Reshaping a nanobody against 4-oxalocrotonate tautomerase

The surface this nanobody covers on 4-oxalocrotonate tautomerase from Bacteroidota is mostly helical, mixing charged and aromatic side chains, and extends to a loop at the end of the chain.

Target sequence: MPHIHVKIVGKTDEEKAKLAEALTAAIVNSIGANEANVTVSIEDIEKADWVEKVYKPDIAGHWDQLYKKPGYNPL

Starting nanobody: QVQLQESGGGLVQAGGSLRLSCKASGILLRNHLNTWYRQAPGKERELVALITKRGHTQTVDSVKGRFTISRDNVQNTVYLEMNNLKPEDTAVYYCNALDADTRTFYWGQGTQVTVSS

Backbone model:
């Protein structure tokens, strides 16, 4: 039963709602998830907090476990 | 008990070099994200460089090409090699180790770097 948790900067409620719909469709189509079993949560992160709250613990801290690595250096 | 101990700071002329060391006990640095921070008087602490568990490194643009982070897993020590030092590099330098699984941070006490013109 997949859960998709997104951490994101500077998006409106409308943009987040569109994103949640798109992510639900993507997981159904890519791995055959049952739509009814998919949940999506979206956490707002302030731009100033990105490095310490997200980049270090989730991205750099799990670097070799990433299925897609960043194309940017936010340091 | 976990300890991170920085060493290698001091007073150096502009254009000079220093190598900072951060020796750990109570944890294995190879299992952590290792980061150097610095804090200049009256400023917020800023990230300088990081090295991941498998050795991927990143630096802030202001020190790119001058500072190099590395780790010796046998000595359980992370290094910051600082070349072509400038007065604006004057700060207390801290090492930090993050266990990304538990979100636990460990900090050293800091070492002073002073770059005179």
């Amino acid at each position: 039963m997949p859960h998709i948790h997104v951490k994101i900067v500077g998006k409106t409620d409308e943009e987040k709602a569109k994103l949640a719909e798109a992510l639900t469709a993507a997981i159904v189509n890519s791995i055959g998830a049952n739509e009814a079993n998919v949940t999506v949560s979206i956490e707002d992160i302030e731009k100033a907090d990105w490095v310490e709250k997200v980049y270090k613990p989730d991205i750099a801290g799990h670097w070799d476990q990433l299925y897609k690595k960043p194309g940017y250096n936010p340091l | 008990q976990v300890q991170l101990q920085e060493s290698g700071g001091g007073l150096v002329q502009a254009g000079g070099s220093l190598r900072l060391s951060c020796k750990a006990s109570g944890i294995l640095l190879r299992n952590h994200l290792n980061t150097w921070y610095r804090q200049a008087p009256g400023k917020e602490r800023e990230l300088v460089a990081l090295i991941t568990k498998r050795g991927h490194t990143q630096t802030v643009d202001s020190v790119k090409g001058r500072f190099t982070i590395s780790r010796d897993n046998v000595q359980n020590t992370v290094y910051l090699e600082m070349n072509n030092l400038k007065p604006e590099d004057t700060a207390v330098y801290y090492c930090n180790a993050l266990d990304a699984d538990t979100r636990t941070f460990y900090w050293g006490q800091g070492t002073q770097v002073t770059v005179s013109s």

All structures here are computed, so every effect on binding is a prediction rather than a measurement. Residues are numbered sequentially along each chain, not by an antibody scheme. Each trial makes replacements in the current lead, the best binder so far.

Trial 1. Binder Thr102 and Thr104, in the CDR3 loop, make no lasting contact with the target. What do p.Thr102Ile and p.Thr104Val do?

Result: Predicted affinity is essentially unchanged, and the starting design stays the current lead. Neither new side chain engages the target, which probably explains the indifference.

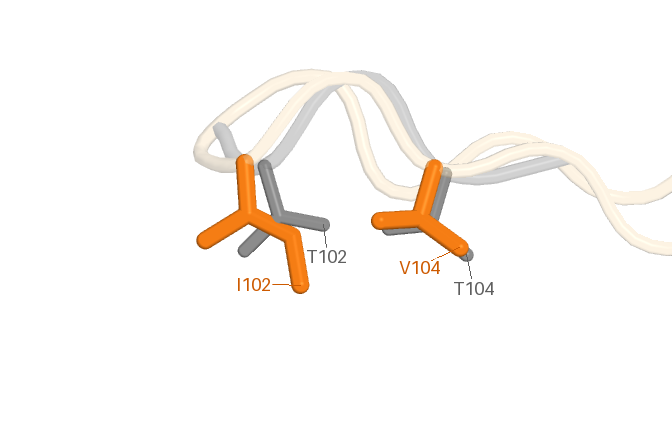
Replacements p.Thr102Ile and p.Thr104Val, with old side chains gray and new ones orange; target residues, blue in close-ups, are too distant to appear here. In every panel, a dashed line is a polar contact in that particular model; only those that persist from model to model count as bonds in the text.

Trial 2. Binder Arg54 in CDR2 rests against target Asp64, and Leu98 in CDR3 against target Lys56 and Pro57. How do p.Arg54Tyr and p.Leu98Trp fare?

Result: Computed binding goes down sharply, and the nanobody cannot be placed reliably. Tryptophan may be too bulky for the leucine's space, though either replacement could be responsible.

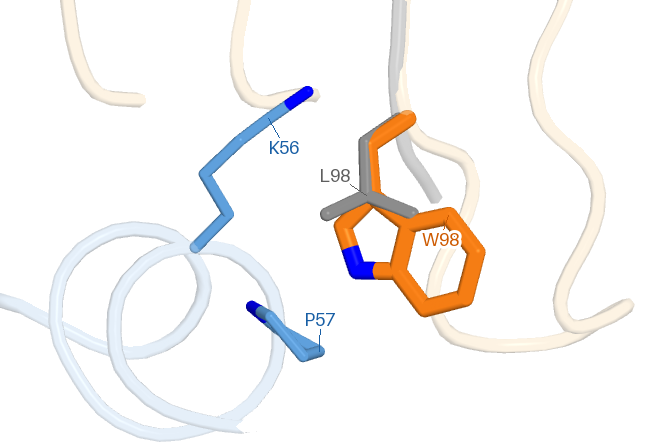
Replacement p.Leu98Trp, overlaid on the earlier pose, with target Lys56 and Pro57.

Trial 3. Binder Lys53 in CDR2 grazes target Gly61 and Gln65, while Asp101 in CDR3 just reaches target His62. What follows from p.Lys53Gln and p.Asp101Asn?

Result: Predicted affinity rises, and both replacements enter the current lead. Binder Gln53 hydrogen-bonds to the backbone of target Gly61, Asn101 remains marginal, and binder Leu98 loses its packing with target Lys56. Glycine leaves its backbone accessible to an amide, so the new bond plausibly helps, although its effect is not isolated.

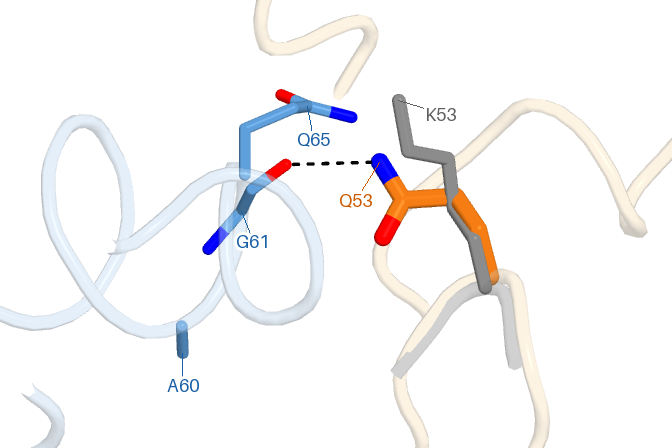
Replacement p.Lys53Gln with target Ala60, Gly61 and Gln65.

Trial 4. Binder Thr35 in CDR1 and Phe105 in CDR3 brush target Lys56, and binder Gln53 holds its new bond. What happens with p.Thr35Glu, p.Gln53Thr and p.Phe105Thr?

Result: The modelled interface deteriorates badly, leaving no dependable pose. Threonine may be too short to reach target Gly61, and adding an acid near target Lys56 does not rescue this combination.

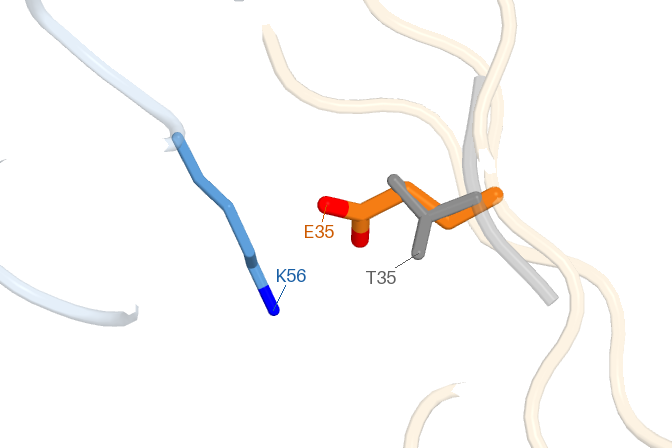
Replacement p.Thr35Glu with target Lys56.

Trial 5. In CDR2, Leu50 meets target Ala60 and Leu75, and Thr52 meets target Trp63; Asn96 in CDR3 skims target Lys56. What about p.Leu50Ile, p.Thr52Asp and p.Asn96Trp?

Result: The variant is predicted to bind far worse, and its position is uncertain. A charge against the target's tryptophan or crowding near its lysine could be the cause.

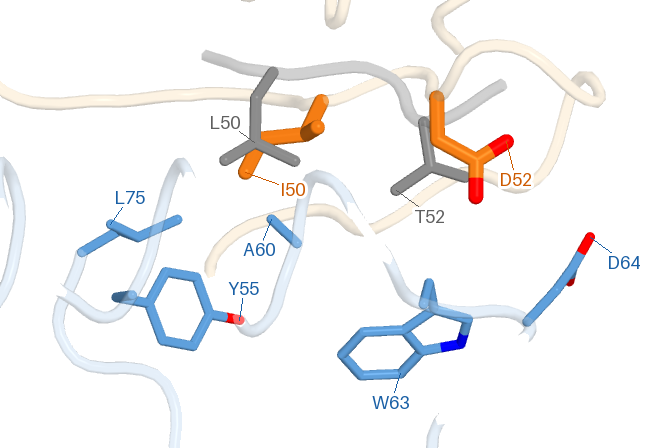
Replacements p.Leu50Ile and p.Thr52Asp with target Tyr55, Ala60, Trp63, Asp64 and Leu75.

Trial 6. Binder Gln58 in CDR2 lies against target Tyr55 and hydrogen-bonds to it. Ala100 in CDR3 sits on target Gly61 and His62, with a backbone hydrogen bond to the latter. What do p.Gln58Ser and p.Ala100Leu bring?

Result: Predicted affinity falls steeply, with no trustworthy arrangement to inspect. Serine may fall short of the tyrosine, while leucine may overfill the alanine's place against the helix.

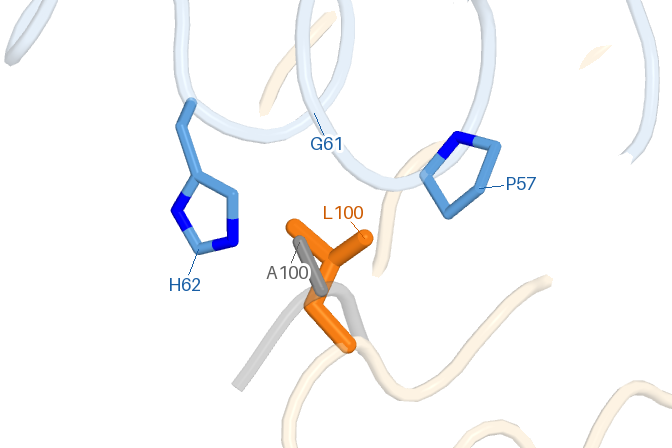
Replacement p.Ala100Leu with target Pro57, Gly61 and His62.

Trial 7. Binder Gln58 bonds to target Tyr55; in CDR3, Asp99 has no stable partner and Phe105 only grazes target Lys56. How do p.Gln58Glu, p.Asp99Asn and p.Phe105Glu fare?

Result: The modelled interface improves greatly, and all three join the current lead. Binder Glu105 forms a salt bridge with target Lys56, Glu58 keeps the tyrosine contacts, and Asn99 stays unengaged. Packing against that lysine passes from binder Leu47 to Leu98. The new charge pair is the likeliest explanation, but the trial cannot apportion credit.

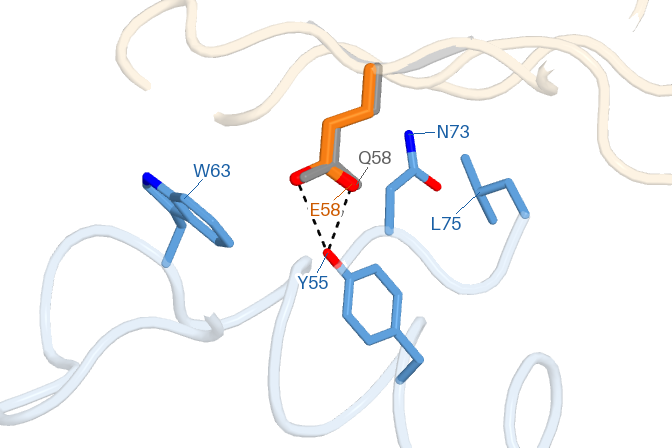
Replacement p.Gln58Glu with target Tyr55, Trp63, Asn73 and Leu75.

Trial 8. Binder Thr52 and Arg54 touch target Trp63 and Asp64, respectively. Arg103 in CDR3 lies on target Pro57, near target Lys7, and forms a salt bridge with target Asp58. What comes of p.Thr52Val, p.Arg54Glu and p.Arg103Trp?

Result: Computed binding goes down a long way. Binder Val52 adds contact with target Ala60, and binder Glu54 bonds to target Trp63 but sits near the similarly charged Asp64. Binder Trp103 loses the salt bridge, and the hydrogen bonds from Gln53 and Ala100 disappear. Poorer charge matching and lost bonds probably outweigh the gains.

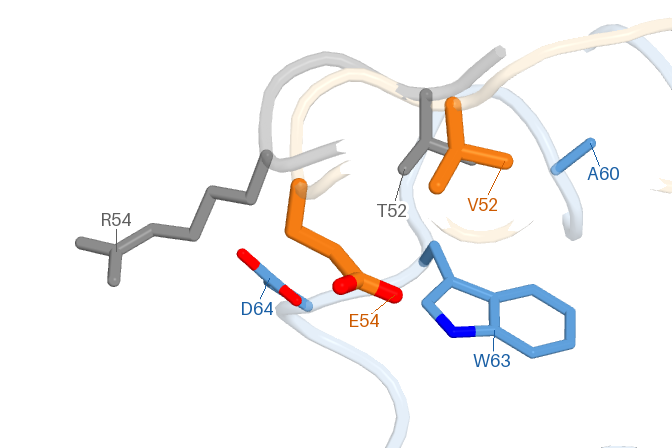
Replacements p.Arg54Glu and p.Thr52Val with target Ala60, Trp63 and Asp64.

Trial 9. Binder Glu58 bonds to target Tyr55, and binder Ala100 nestles against target Gly61 and His62. What is the effect of p.Glu58Ser and p.Ala100His?

Result: There is a large fall in predicted affinity. Binder Ser58 only skims the tyrosine, while His100 keeps the packing but loses the backbone bond to target His62. Too little reach at one site and too much bulk at the other would explain this.

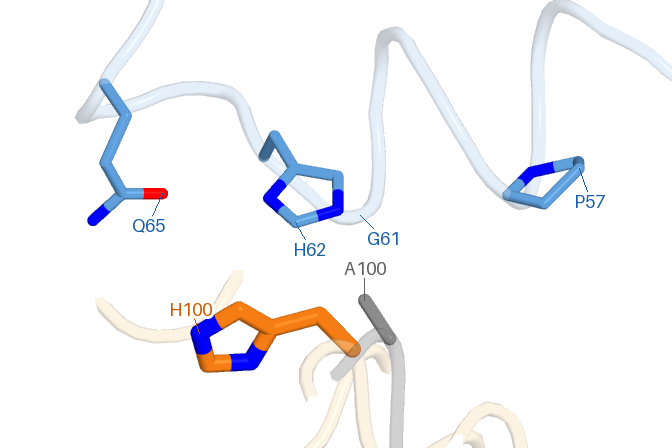
Replacement p.Ala100His with target Pro57, Gly61, His62 and Gln65.

Trial 10. Next to binder Glu58 and its bond to target Tyr55, Thr59 in CDR2 makes a backbone hydrogen bond with target Asn73. What do p.Glu58Gln and p.Thr59Ser do?

Result: Computed binding holds about level, so the current lead stays. Both bonds persist, as suits an amide of glutamate's length and a contact made through backbone. Restoring glutamine at no evident cost suggests that the gain in trial 7 comes mainly from its CDR3 replacements.

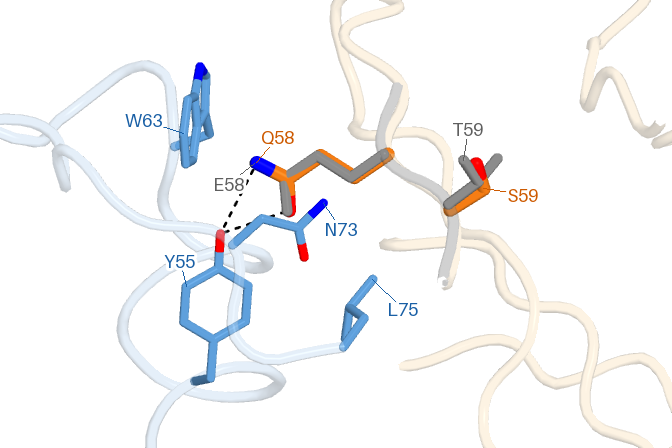
Replacements p.Glu58Gln and p.Thr59Ser with target Tyr55, Trp63, Asn73 and Leu75.

Trial 11. Binder Thr59 and Ala100 make backbone bonds with target Asn73 and His62, respectively. How do p.Thr59His and p.Ala100Ile compare?

Result: This design is predicted to bind much worse. Binder His59 keeps its bond, Ile100 does not, and framework Tyr37 stops packing against target Lys56. The branched isoleucine may hold CDR3 away from the helix.

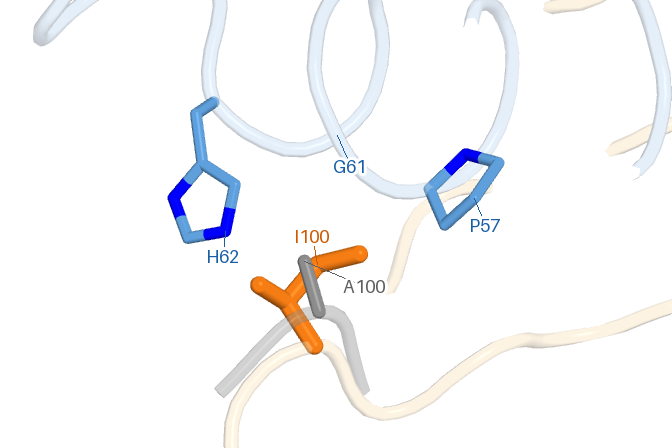
Replacement p.Ala100Ile with target Pro57, Gly61 and His62.

Trial 12. Binder Thr52 leans on target Trp63, and binder Ala100 on target Gly61 and His62. What happens with p.Thr52Val and p.Ala100Tyr?

Result: The modelled interface deteriorates. Binder Val52 still meets the tryptophan, but Tyr100 loses target His62, and binder Gln53 and Leu98 lose their bond and packing. New contacts from binder Leu47, Arg54 and Arg103 suggest a shifted fit that partly compensates for the bulky ring.

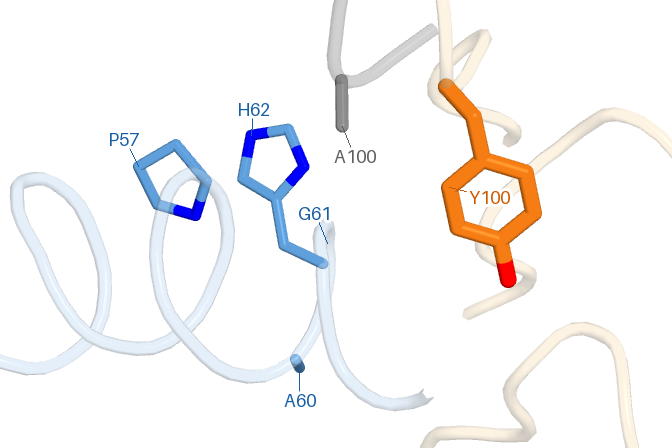
Replacement p.Ala100Tyr with target Pro57, Ala60, Gly61 and His62.

Trial 13. Leu33 in CDR1 covers target Lys56, Ala60 and Gly61, while binder Glu58 bonds to target Tyr55. What about p.Leu33Phe and p.Glu58Asp?

Result: Predicted affinity falls heavily, and no convincing pose emerges. A rigid ring may fit the helix less well than leucine, and the shorter acid may add to the cost.

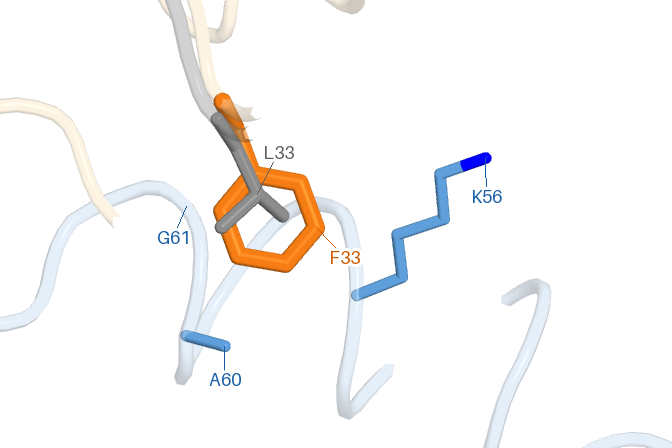
Replacement p.Leu33Phe with target Lys56, Ala60 and Gly61.

Trial 14. Binder Leu33 and Ala100 both adjoin target Gly61, and binder Thr52 touches target Trp63. What follows from p.Leu33Glu, p.Thr52Gly and p.Ala100Gly?

Result: Computed binding goes down severely, with the nanobody's placement unresolved. Likely costs include a charge on a largely nonpolar patch and glycines that remove packing and loosen the loops.

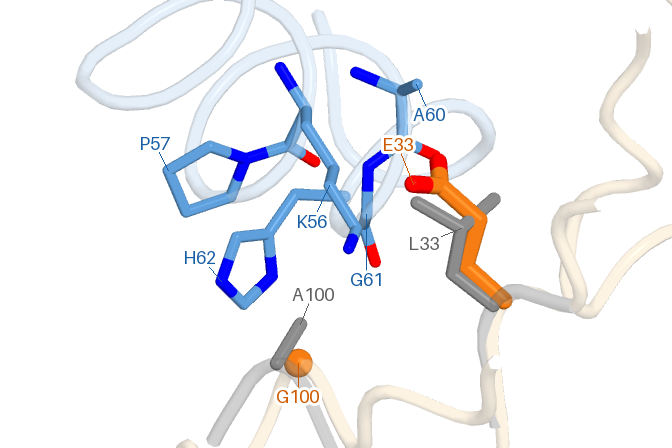
Replacements p.Leu33Glu and p.Ala100Gly, overlaid on the earlier pose, with target Lys56, Pro57, Ala60, Gly61 and His62.

Trial 15. Binder Arg54, Glu58 and Arg103 engage target Asp64, Tyr55 and Asp58, respectively. How do p.Arg54Tyr, p.Glu58Asp and p.Arg103Glu fare?

Result: The variant is predicted to bind far worse. Binder Tyr54 and Asp58 keep their partners and CDR2 gains some packing, but binder Glu103 disengages and Tyr37 loses packing with target Lys56. Reversing the charge that faces target Asp58 is probably the main harm.

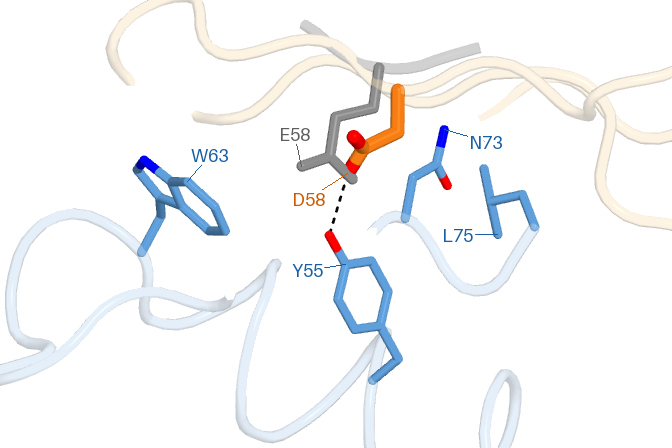
Replacement p.Glu58Asp with target Tyr55, Trp63, Asn73 and Leu75.

Trial 16. Binder Thr35 brushes target Lys56, while binder Glu58 and Ala100 bond to target Tyr55 and His62. What do p.Thr35Tyr, p.Glu58Met and p.Ala100Thr bring?

Result: The modelled interface deteriorates sharply, too uncertain for contacts to be read. Methionine cannot reproduce glutamate's hydrogen bonding, and the other two side chains may crowd the helix.

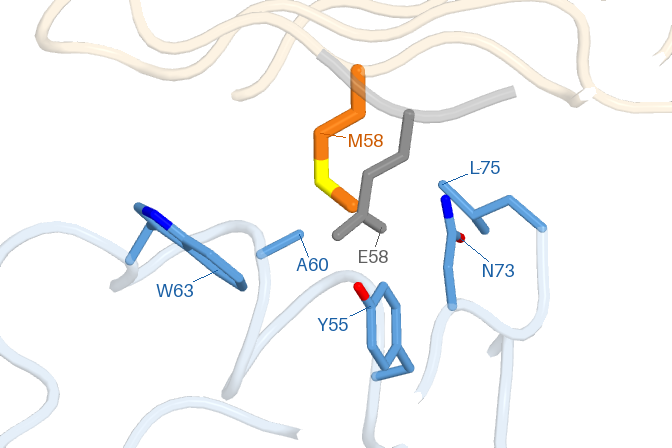
Replacement p.Glu58Met with target Tyr55, Ala60, Trp63, Asn73 and Leu75.

Trial 17. Binder Leu33 and Leu50 both touch target Ala60, and His56 in CDR2 lies against target Trp63. What is the effect of p.Leu33Met, p.Leu50Arg and p.His56Gln?

Result: Predicted affinity falls greatly, without a reliable pose. Arginine's charge among nonpolar neighbors is one suspect, and losing the histidine ring beside the tryptophan is another.

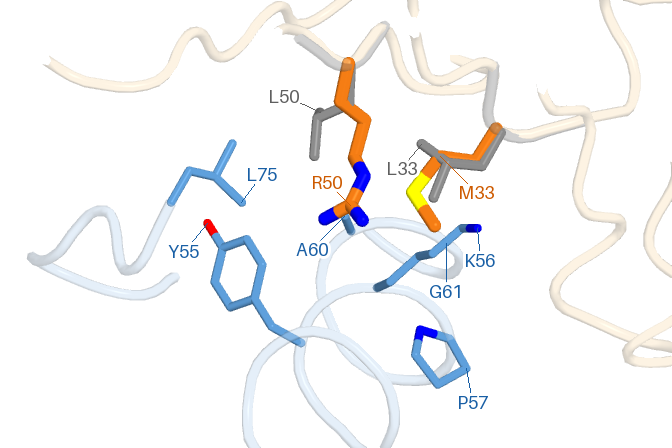
Replacements p.Leu33Met and p.Leu50Arg, overlaid on the earlier pose, with target Tyr55, Lys56, Pro57, Ala60, Gly61 and Leu75.

Trial 18. Binder Leu50 meets target Ala60 and Leu75, binder Leu98 meets target Lys56 and Pro57, and binder Arg103 pairs with target Asp58. What comes of p.Leu50Phe, p.Leu98Pro and p.Arg103Leu?

Result: Computed binding goes down steeply, and the complex is poorly defined. Leucine cannot form the salt bridge, proline may distort CDR3, and phenylalanine may be too large.

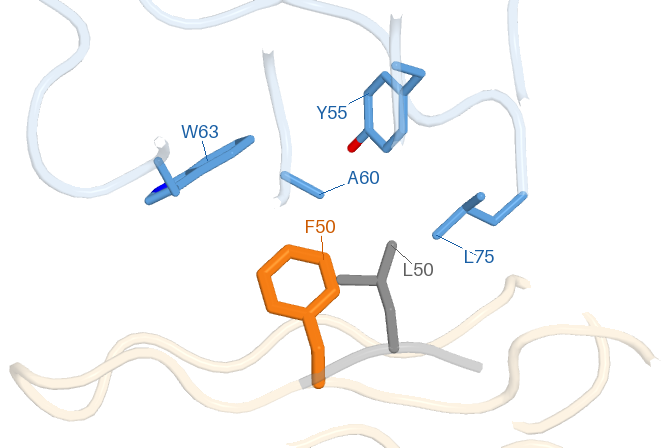
Replacement p.Leu50Phe with target Tyr55, Ala60, Trp63 and Leu75.

Trial 19. Binder Arg54 rests on target Asp64, and binder Glu58 bonds to target Tyr55. What happens with p.Arg54Val and p.Glu58Arg?

Result: The design is predicted to bind worse. Binder Val54 still touches the aspartate, but Arg58 leaves the tyrosine for target Asn73, and binder Tyr37 loses packing with target Lys56. Giving up the tyrosine bond probably contributes.

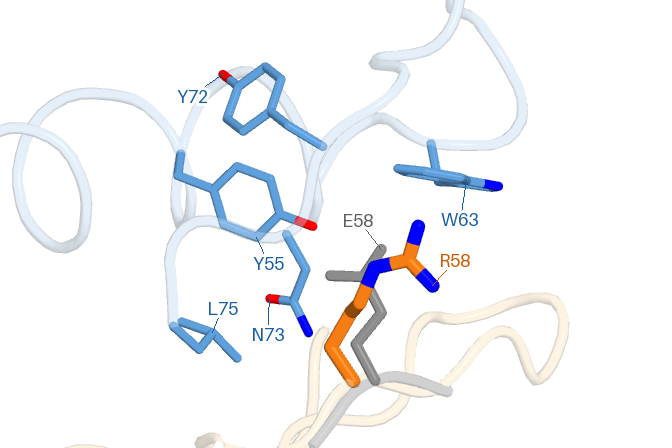
Replacement p.Glu58Arg with target Tyr55, Trp63, Tyr72, Asn73 and Leu75.

The best design overall comes from trial 7 and carries p.Lys53Gln, p.Gln58Glu, p.Asp99Asn, p.Asp101Asn and p.Phe105Glu. It is predicted to bind far better than the start, with moderate confidence in its modelled interface.

Final nanobody: QVQLQESGGGLVQAGGSLRLSCKASGILLRNHLNTWYRQAPGKERELVALITQRGHTETVDSVKGRFTISRDNVQNTVYLEMNNLKPEDTAVYYCNALNANTRTEYWGQGTQVTVSS

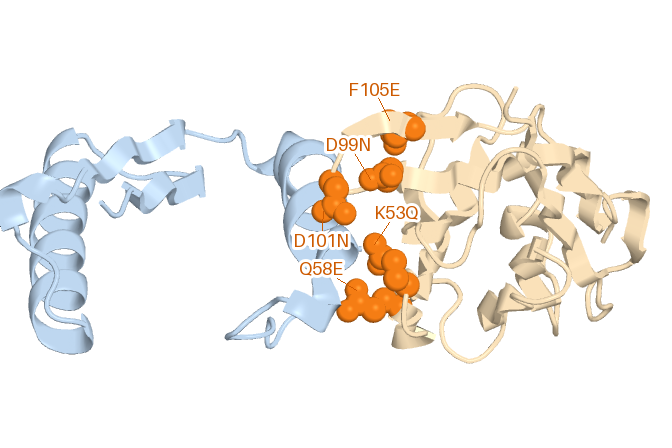
The final complex, with the target pale blue, the binder pale orange and side chains that differ from the start as orange spheres.

What does this target want? Because replacements come in groups, preferences at single positions are inferences. The predictions favor complementary charges in CDR3: Glu105 for target Lys56, and Arg103 for target Asp58. Binder Tyr37 and Asn96 also hydrogen-bond to that lysine in the final model, and Tyr37 to target Glu52. Leucines at binder positions 33, 50 and 98 supply the favored packing over target Lys56, Pro57, Ala60 and Leu75, while binder Thr52, His56 and Arg54 cover target Trp63 and Asp64.

The predictions also favor glutamine at binder position 53 for the backbone of target Gly61, glutamate or glutamine at binder position 58 for target Tyr55, and alanine at binder position 100, where every design with a larger or smaller residue loses ground. They tolerate serine at binder position 59 and nonpolar residues at 102 and 104. They argue against removing the charge of Arg103, putting charges or aromatic rings in place of the leucines, and crowding the close approach to target Gly61 and His62.